The target is the DUF3703 domain-containing protein from Pseudomonadota.

Target sequence: MTMALQQAFAAELDAARDNWRQGRLDAAFTHLENAHVLGQRRLGWHFHVHLWMLRVGWVKRDSREVLGQLWRLFLTPFGHLTGRLPIGNTGGANVSAFKPMPVRKELEEVLREHSPLDR

Starting binder sequence: DFESAKIIEATLSNGDNYLRMRFDRDKKTVEPEAYVDGEVESFELDFDDSNEKVVLEGFAASVVILMELAKALLEDVEVKIKFER

The two are predicted to dock like this:
């Protein structure tokens, strides 16, 4: 595990929380999408991001997002147990939970250089 | 109860939307299904004898946690758990 990946993940979470405190819920969610991509391969980080997505959906009173995040919270441990992790997925209810998605080059480089299990 | 059942099916409903999570010991599958605003997602997760205990324990814990969260966060939610021997 490397400091660069951990720092990038923490920075996205911090930005999400700061925007959430300011009532900028859409911006908060965009940062959570980035955090989901960065933390998807680690169960604890992956689960933590979905809890925050659930919180944002709750504050927005968006029942679709809340229910979608409950679904994703259920899927998370099984995705890690089975190795079925759709890399690059942004994690919101607006995309299929099973859809791999392109990873931005900046994020891909951080993931590749600092994730020894993913080469 | 969880350990003695052949099929465990938990359904969380919120209006027309639902999450259904099914553990089938004989088929050795976990069969999650979600319907949210007109879109259905489902699949089968296969397990085997070597990991059945871990899968069952994870399924049971996930069901309990998600149903408690749903009751706390959603209005008009209905939760049901069905056991078949």
């Amino acid at each position: 595990m490397t400091m660069a990946l951990q720092q990038a993940f923490a920075a996205e979470l911090d930005a999400a929380r700061d925007n959430w405190r300011q009532g900028r819920l859409d911006a908060a969610f965009t940062h959570l999408e980035n955090a989901h991509v960065l933390g998807q391969r680690r169960l604890g980080w992956h689960f933590h991001v979905h809890l925050w997505m659930l919180r944002v959906g709750w504050v927005k009173r968006d029942s679709r997002e809340v229910l979608g995040q409950l679904w994703r919270l259920f899927l998370t441990p099984f995705g890690h147990l089975t190795g079925r992790l759709p890399i690059g997925n942004t994690g919101g209810a607006n995309v299929s939970a099973f859809k791999p998605m392109p990873v931005r080059k900046e994020l891909e480089e951080v993931l590749r250089e600092h994730s020894p299990l993913d080469r | 109860d969880f350990e003695s059942a052949k099929i465990i099916e938990a359904t969380l409903s919120n209006g027309d939307n639902y999450l259904r999570m099914r553990f089938d010991r004989d088929k050795k599958t976990v069969e999650p299904e979600a319907y949210v605003d007109g879109e259905v997602e489902s699949f089968e997760l296969d397990f085997d004898d070597s990991n059945e205990k871990v899968v069952l324990e994870g399924f049971a814990a996930s069901v309990v946690i998600l149903m408690e969260l749903a009751k706390a966060l959603l209005e008009d939610v209905e939760v049901k758990i069905k056991f078949e021997r």

Both the structures and the binding effects described here are computed predictions, not laboratory measurements.

## L to V at position 66

This change, on the binder's first helix, is predicted to bind far better than the starting design, so the V66 variant became the reference. With L66, the model could not settle on a trustworthy placement of the binder, so there were no contacts to compare. With V66 it could, and the valine sat against L70 and F74 of the target. Both side chains are greasy, so the difference probably lies in size: the shorter valine may fit where leucine did not.

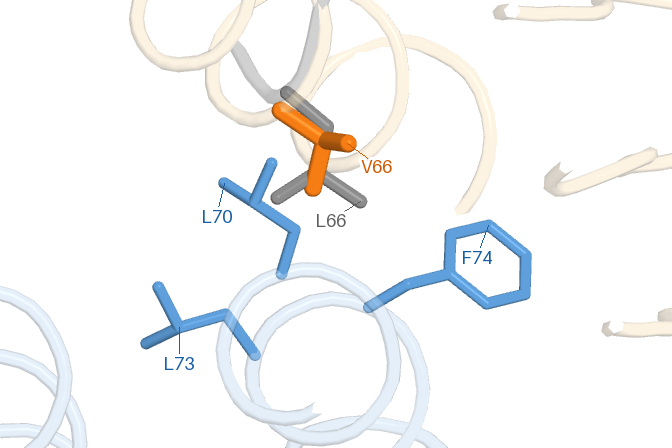
Close-up of L to V at position 66, with the old side chain in gray, the new one in orange and target residues L70, L73 and F74 in blue. Dashes in these pictures mark polar contacts in a single prediction; the description keeps to bonds found in a majority of the models.

## L to W at position 19

Changing this residue on the binder's second strand gave a variant predicted to bind far worse, and V66 remained the reference. L19 had rested against the target's L70 and W71. With W19 the model lost its reliable docked arrangement, so no contacts can be assigned to the tryptophan. Tryptophan is also hydrophobic but much larger, and the likeliest problem is a lack of room for it.

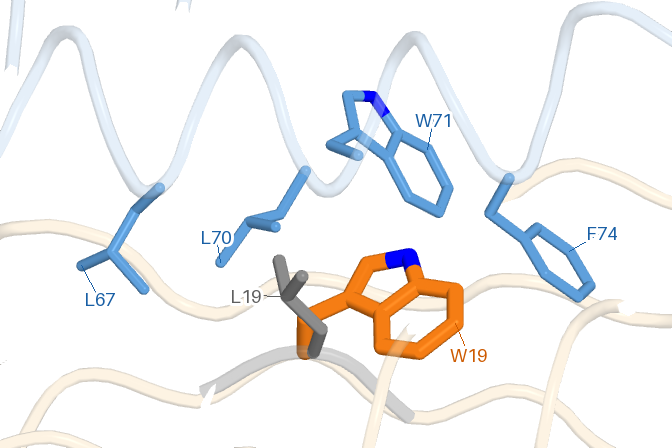
Close-up of L to W at position 19, with the variant laid onto the earlier design's pose and target residues L67, L70, W71 and F74 drawn.

## E to T at position 44

Here the modelled interaction was about as strong as before, and the reference did not change. Position 44 is on the binder's fourth strand, at the margin of the interface. E44 made only slight contact with the target's R84, and T44 did the same. Glutamate is negatively charged and arginine positively charged, so losing that charge might have mattered. The contact was probably too slight for it to count.

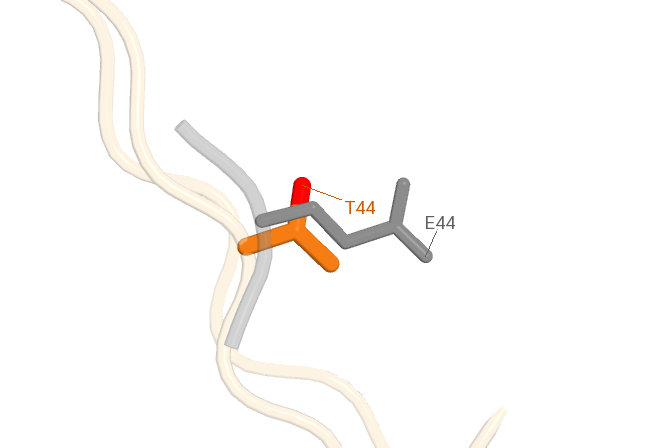
Close-up of E to T at position 44, where no target residue is close enough to be drawn.

## P to I at position 32

The variant is predicted to bind far worse than the reference, which stayed in place. P32 lies on the binder's third strand, where it nestled against the target's W71 and F74, two large aromatic residues. With I32 there was no dependable pose, and those contacts could not be recovered. Isoleucine is greasy enough for such neighbors, so its greater bulk is the more plausible obstacle.

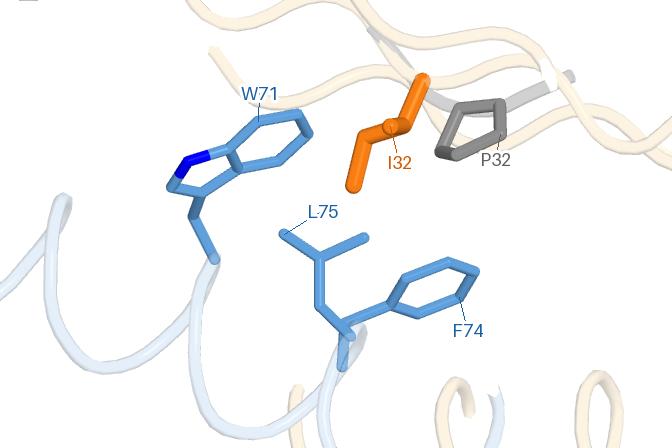
Close-up of P to I at position 32, with target residues W71, F74 and L75 drawn.

## P to W at position 32

At the same position, tryptophan also made the modelled interaction far weaker, and P32 was kept. The reference's proline touched W71 and F74 of the target, while the W32 variant had no placement the model could stand behind. An aromatic side chain might seem a natural partner for two aromatic residues. Its size probably outweighed that advantage here.

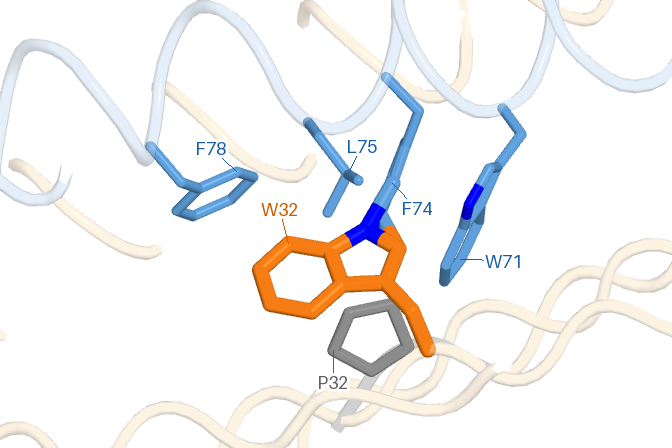
Close-up of P to W at position 32, with target residues W71, F74, L75 and F78 drawn.

## V to S at position 66

Back on the first helix, this change is predicted to weaken binding greatly, so the reference kept V66. The valine had lain against the target's L70 and F74; with serine, the docked arrangement became unreliable. Serine is small enough to fit, but its hydroxyl group is polar. It probably gives up the hydrophobic contact that L70 and F74 favor.

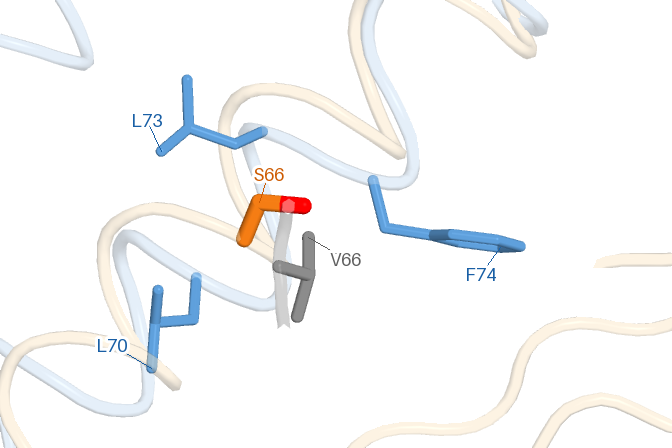
Close-up of V to S at position 66, with the variant laid onto the earlier design's pose and target residues L70, L73 and F74 drawn.

## P to V at position 32

Valine on the third strand fared far worse in the predictions, and the reference again kept P32. The proline's contacts with the target's W71 and F74 had no counterpart in the variant, for which the model offered no credible pose. Valine is only modestly bulkier than proline. If size is the reason, this spot has very little space to spare.

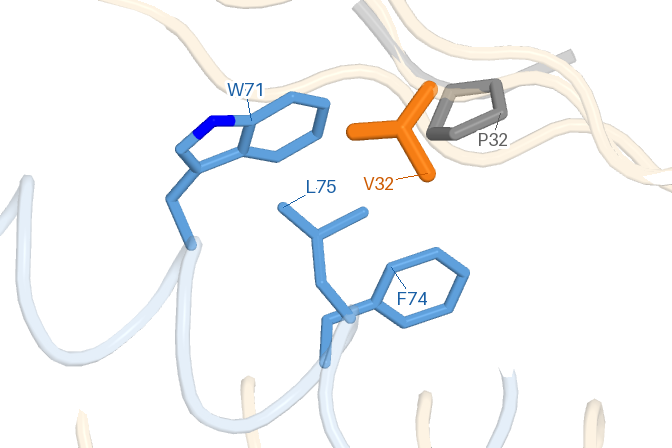
Close-up of P to V at position 32, with the variant laid onto the earlier design's pose and target residues W71, F74 and L75 drawn.

## L to Q at position 45

The Q45 variant is expected to bind far worse than the reference, which was left unchanged. L45, on the binder's fourth strand, had pressed against F78 and T82 of the target. Once glutamine replaced it, the model could not place the binder with confidence. Glutamine is similar in size to leucine but ends in a polar amide, which is probably a poor match for F78.

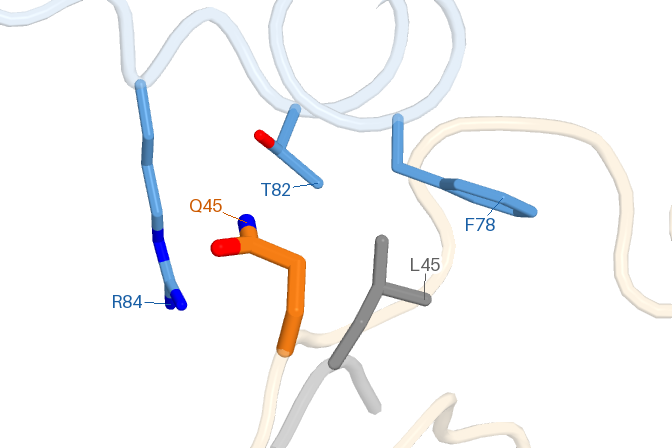
Close-up of L to Q at position 45, with the variant laid onto the earlier design's pose and target residues F78, T82 and R84 drawn.

## A to L at position 70

A larger side chain at this point on the first helix made the modelled interaction far weaker, and A70 stayed in the reference. The binder's A70 had only grazed the target's L70. The variant, with leucine there, had no trustworthy pose. A slight contact can mean a tight space rather than an empty one, and the added bulk was probably too much.

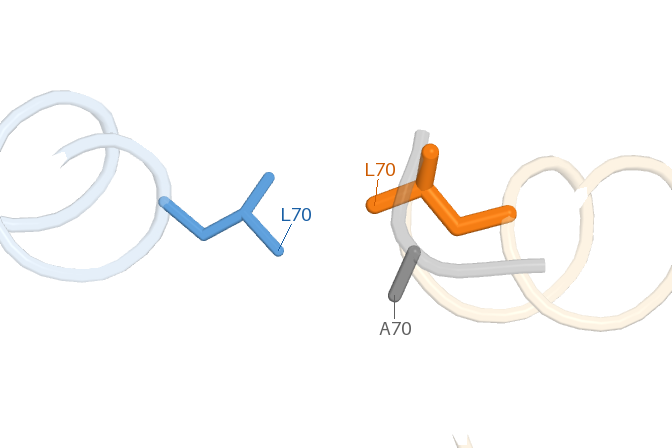
Close-up of A to L at position 70, with the variant laid onto the earlier design's pose and target residue L70 drawn.

## V to E at position 36

This third-strand variant is predicted to bind worse than the reference, though the loss was not among the largest. V36 had sat against the target's R64. In the variant the whole binder took up a different pose, in which the side chain of E36 formed a hydrogen bond with the backbone of the target's L43. Because the binder had moved, the two sets of contacts cannot be compared one for one. Glutamate's charge may suit the original, largely greasy surroundings less well. V36 was kept.

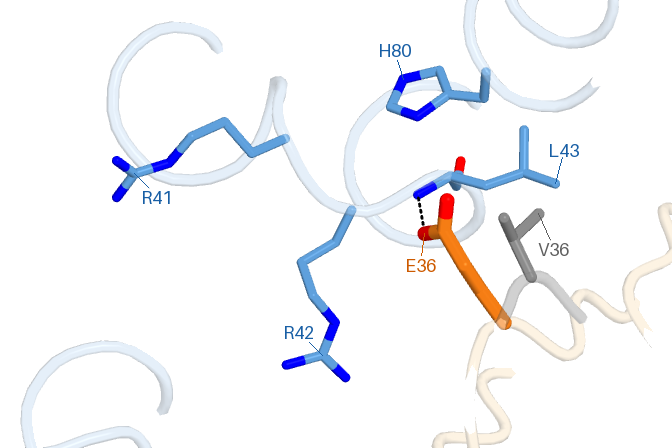
Close-up of V to E at position 36, with the old binder laid onto the new pose and target residues R41, R42, L43 and H80 drawn.

## E to W at position 33

Tryptophan at this third-strand position is predicted to bind far worse, so the reference kept E33. The listed contacts do not show why: E33 had touched the target's W71 only lightly, and W33 did the same. The change swaps a charged side chain for a large aromatic one, yet nothing in the contacts ties that difference to the loss.

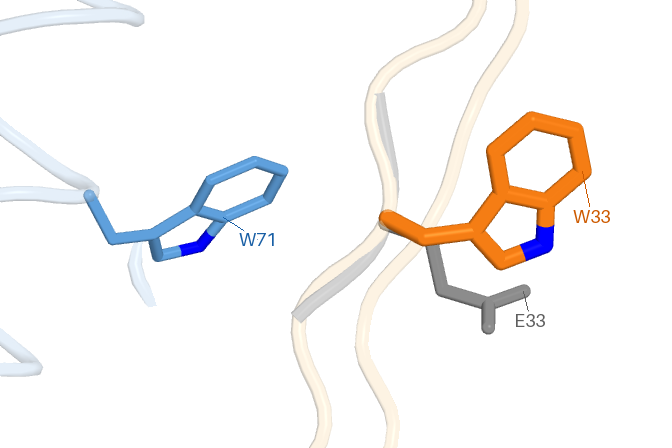
Close-up of E to W at position 33, with target residue W71 drawn.

## L to N at position 12

On the binder's first strand, this change made the modelled interaction far weaker, and L12 was retained. The leucine had made only a light contact with the target's L67, but with N12 the model no longer produced a reliable pose. Asparagine is polar, so it is probably a poorer neighbor for L67. So large an effect from so small a contact remains only partly explained.

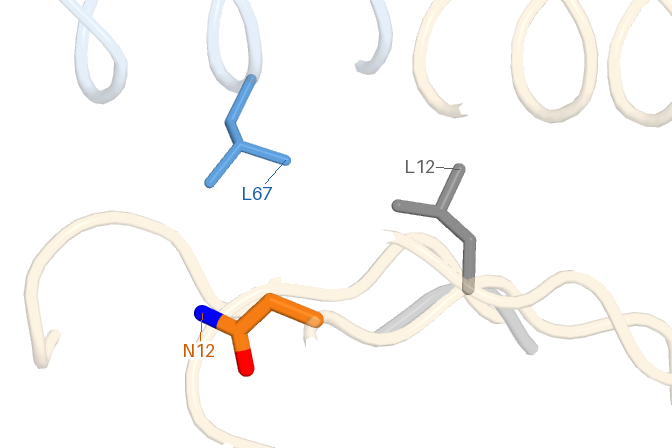
Close-up of L to N at position 12, with the variant laid onto the earlier design's pose and target residue L67 drawn.

## A to Y at position 70

Tyrosine here gave a variant predicted to bind far worse than the reference, which kept its alanine. A70 of the binder lightly touched L70 of the target, and with Y70 no convincing pose remained. Tyrosine is far larger than alanine, and, as with leucine at this position, crowding is the simplest explanation.

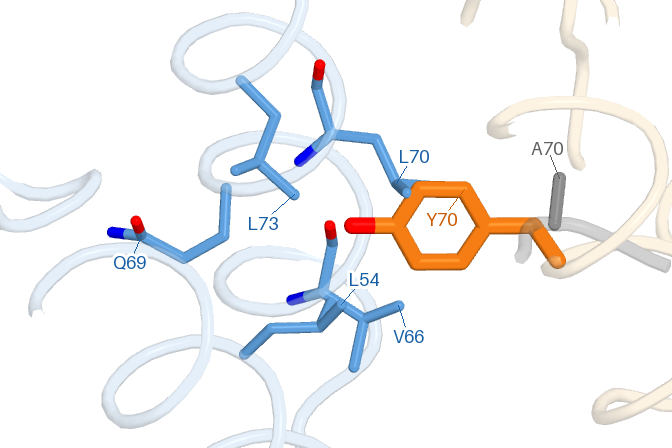
Close-up of A to Y at position 70, with the variant laid onto the earlier design's pose and target residues L54, V66, Q69, L70 and L73 drawn.

## M to F at position 21

This second-strand change left predicted binding about the same, and the reference kept M21. The methionine had touched the target's F74. F21 kept that contact and added one with W71, while the binder's V30 also gained contact with F74. Both side chains are large and hydrophobic, which probably explains why the swap was tolerated. The extra contacts brought no clear predicted gain.

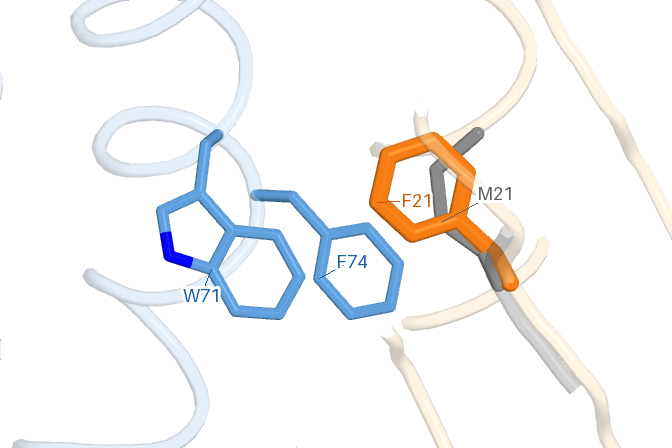
Close-up of M to F at position 21, with target residues W71 and F74 drawn.

## V to M at position 66

Methionine on the first helix is predicted to bind far worse, and V66 stayed in the reference. The valine's contacts with the target's L70 and F74 were not reproduced, because the variant had no dependable pose. Methionine is hydrophobic but longer than valine, so length, rather than polarity, is the likely difficulty.

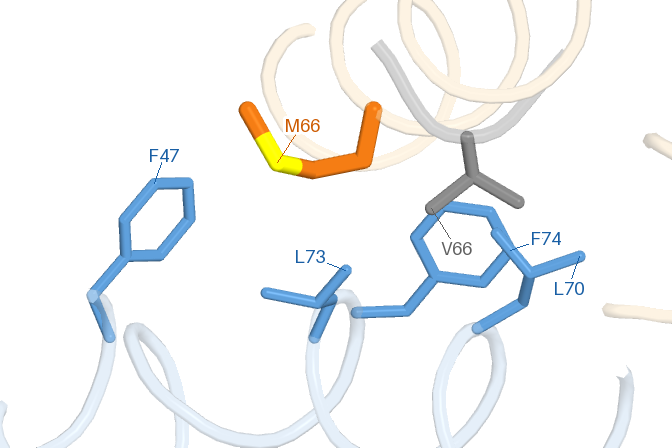
Close-up of V to M at position 66, with target residues F47, L70, L73 and F74 drawn.

## L to V at position 73

With this change, further along the first helix, the variant is predicted to bind better, and it became the new reference. L73 had touched the target's L54 and W58, and its backbone had made a hydrogen bond to W58. V73 kept only the side-chain contact with W58. Elsewhere, the binder's V66 gained contact with the target's L73, while the binder's L69 lost contact with the target's L70. This mixed tally does not clearly account for the gain; the smaller valine may simply let the helix sit more comfortably.

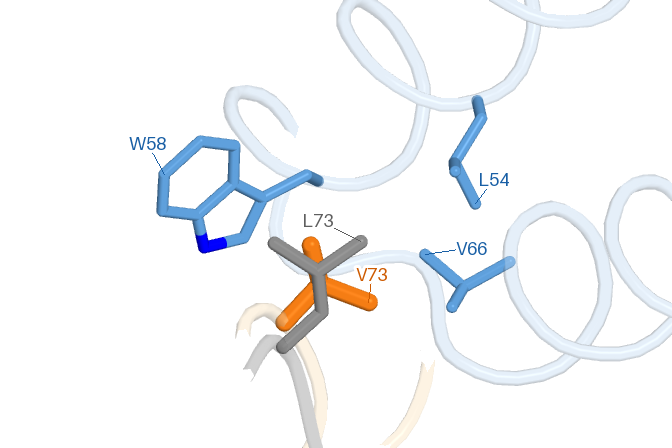
Close-up of L to V at position 73, with target residues L54, W58 and V66 drawn.

## P to A at position 32

Made on the V73 reference, this variant is predicted to bind better still, and it took over as the reference. A32 touched the same target residues as P32 had, W71 and F74. The new contacts came from the neighboring strand, where the binder's F43 now met W71 and F78. Alanine is smaller than proline, and the space it frees may allow that closer approach.

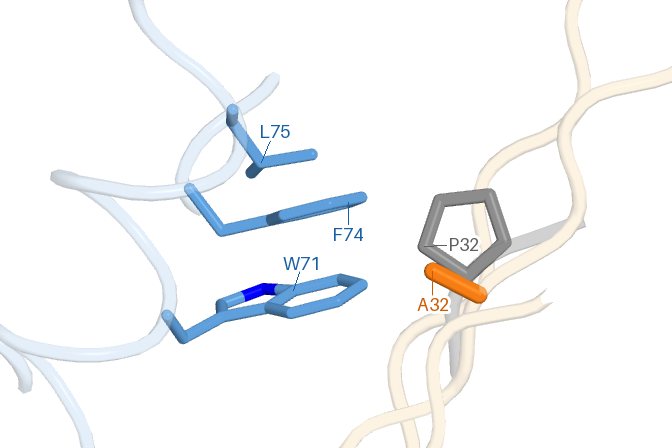
Close-up of P to A at position 32, with target residues W71, F74 and L75 drawn.

The best design overall carries V66, V73 and A32, and is predicted to bind far better than the starting design.

Final binder sequence: DFESAKIIEATLSNGDNYLRMRFDRDKKTVEAEAYVDGEVESFELDFDDSNEKVVLEGFAASVVIVMELAKAVLEDVEVKIKFER

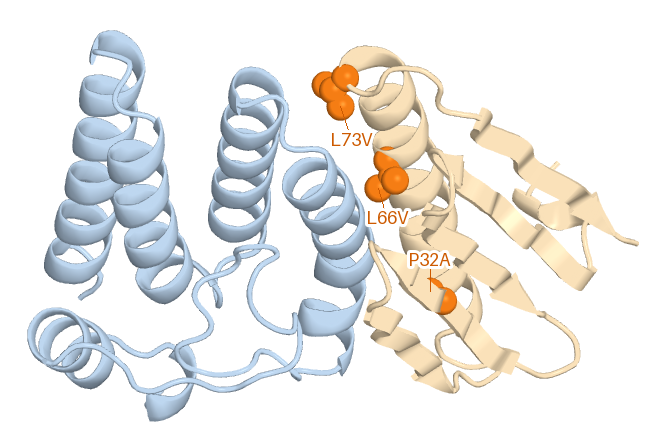
The whole final complex, with the target in pale blue, the binder in pale orange and the side chains that differ from the start shown as orange spheres.

## What this target wants from a binder

The predictions favor a mostly greasy binder surface laid against the target's L67, L70, W71, F74 and F78. In the final model, L19, M21, F43, L45, F59 and V66 of the binder supply much of it. Hydrophobic character alone is not enough, because size matters position by position.

Position 66 favors valine: leucine and methionine were probably too long, and serine too polar. Position 32 favors a small residue, with alanine ahead of proline and valine, isoleucine and tryptophan all far behind. Position 70 favors alanine over leucine or tyrosine, and position 73 favors valine over leucine. Leucine is preferred to tryptophan at 19, to glutamine at 45 and to asparagine at 12, while position 21 accepts methionine or phenylalanine.

Polar groups have a place at the edges. In the final model, the side chain of the binder's E41 hydrogen-bonds with the target's W71 and S96 and with the backbone of A97, and E75 forms a salt bridge with R61. Neither position was varied, so their importance is untested.

What to avoid, on these predictions, is bulk at 32 and 70, polar replacements at 12, 45 and 66, glutamate at 36, and tryptophan at 33, though the contacts leave that last case unexplained.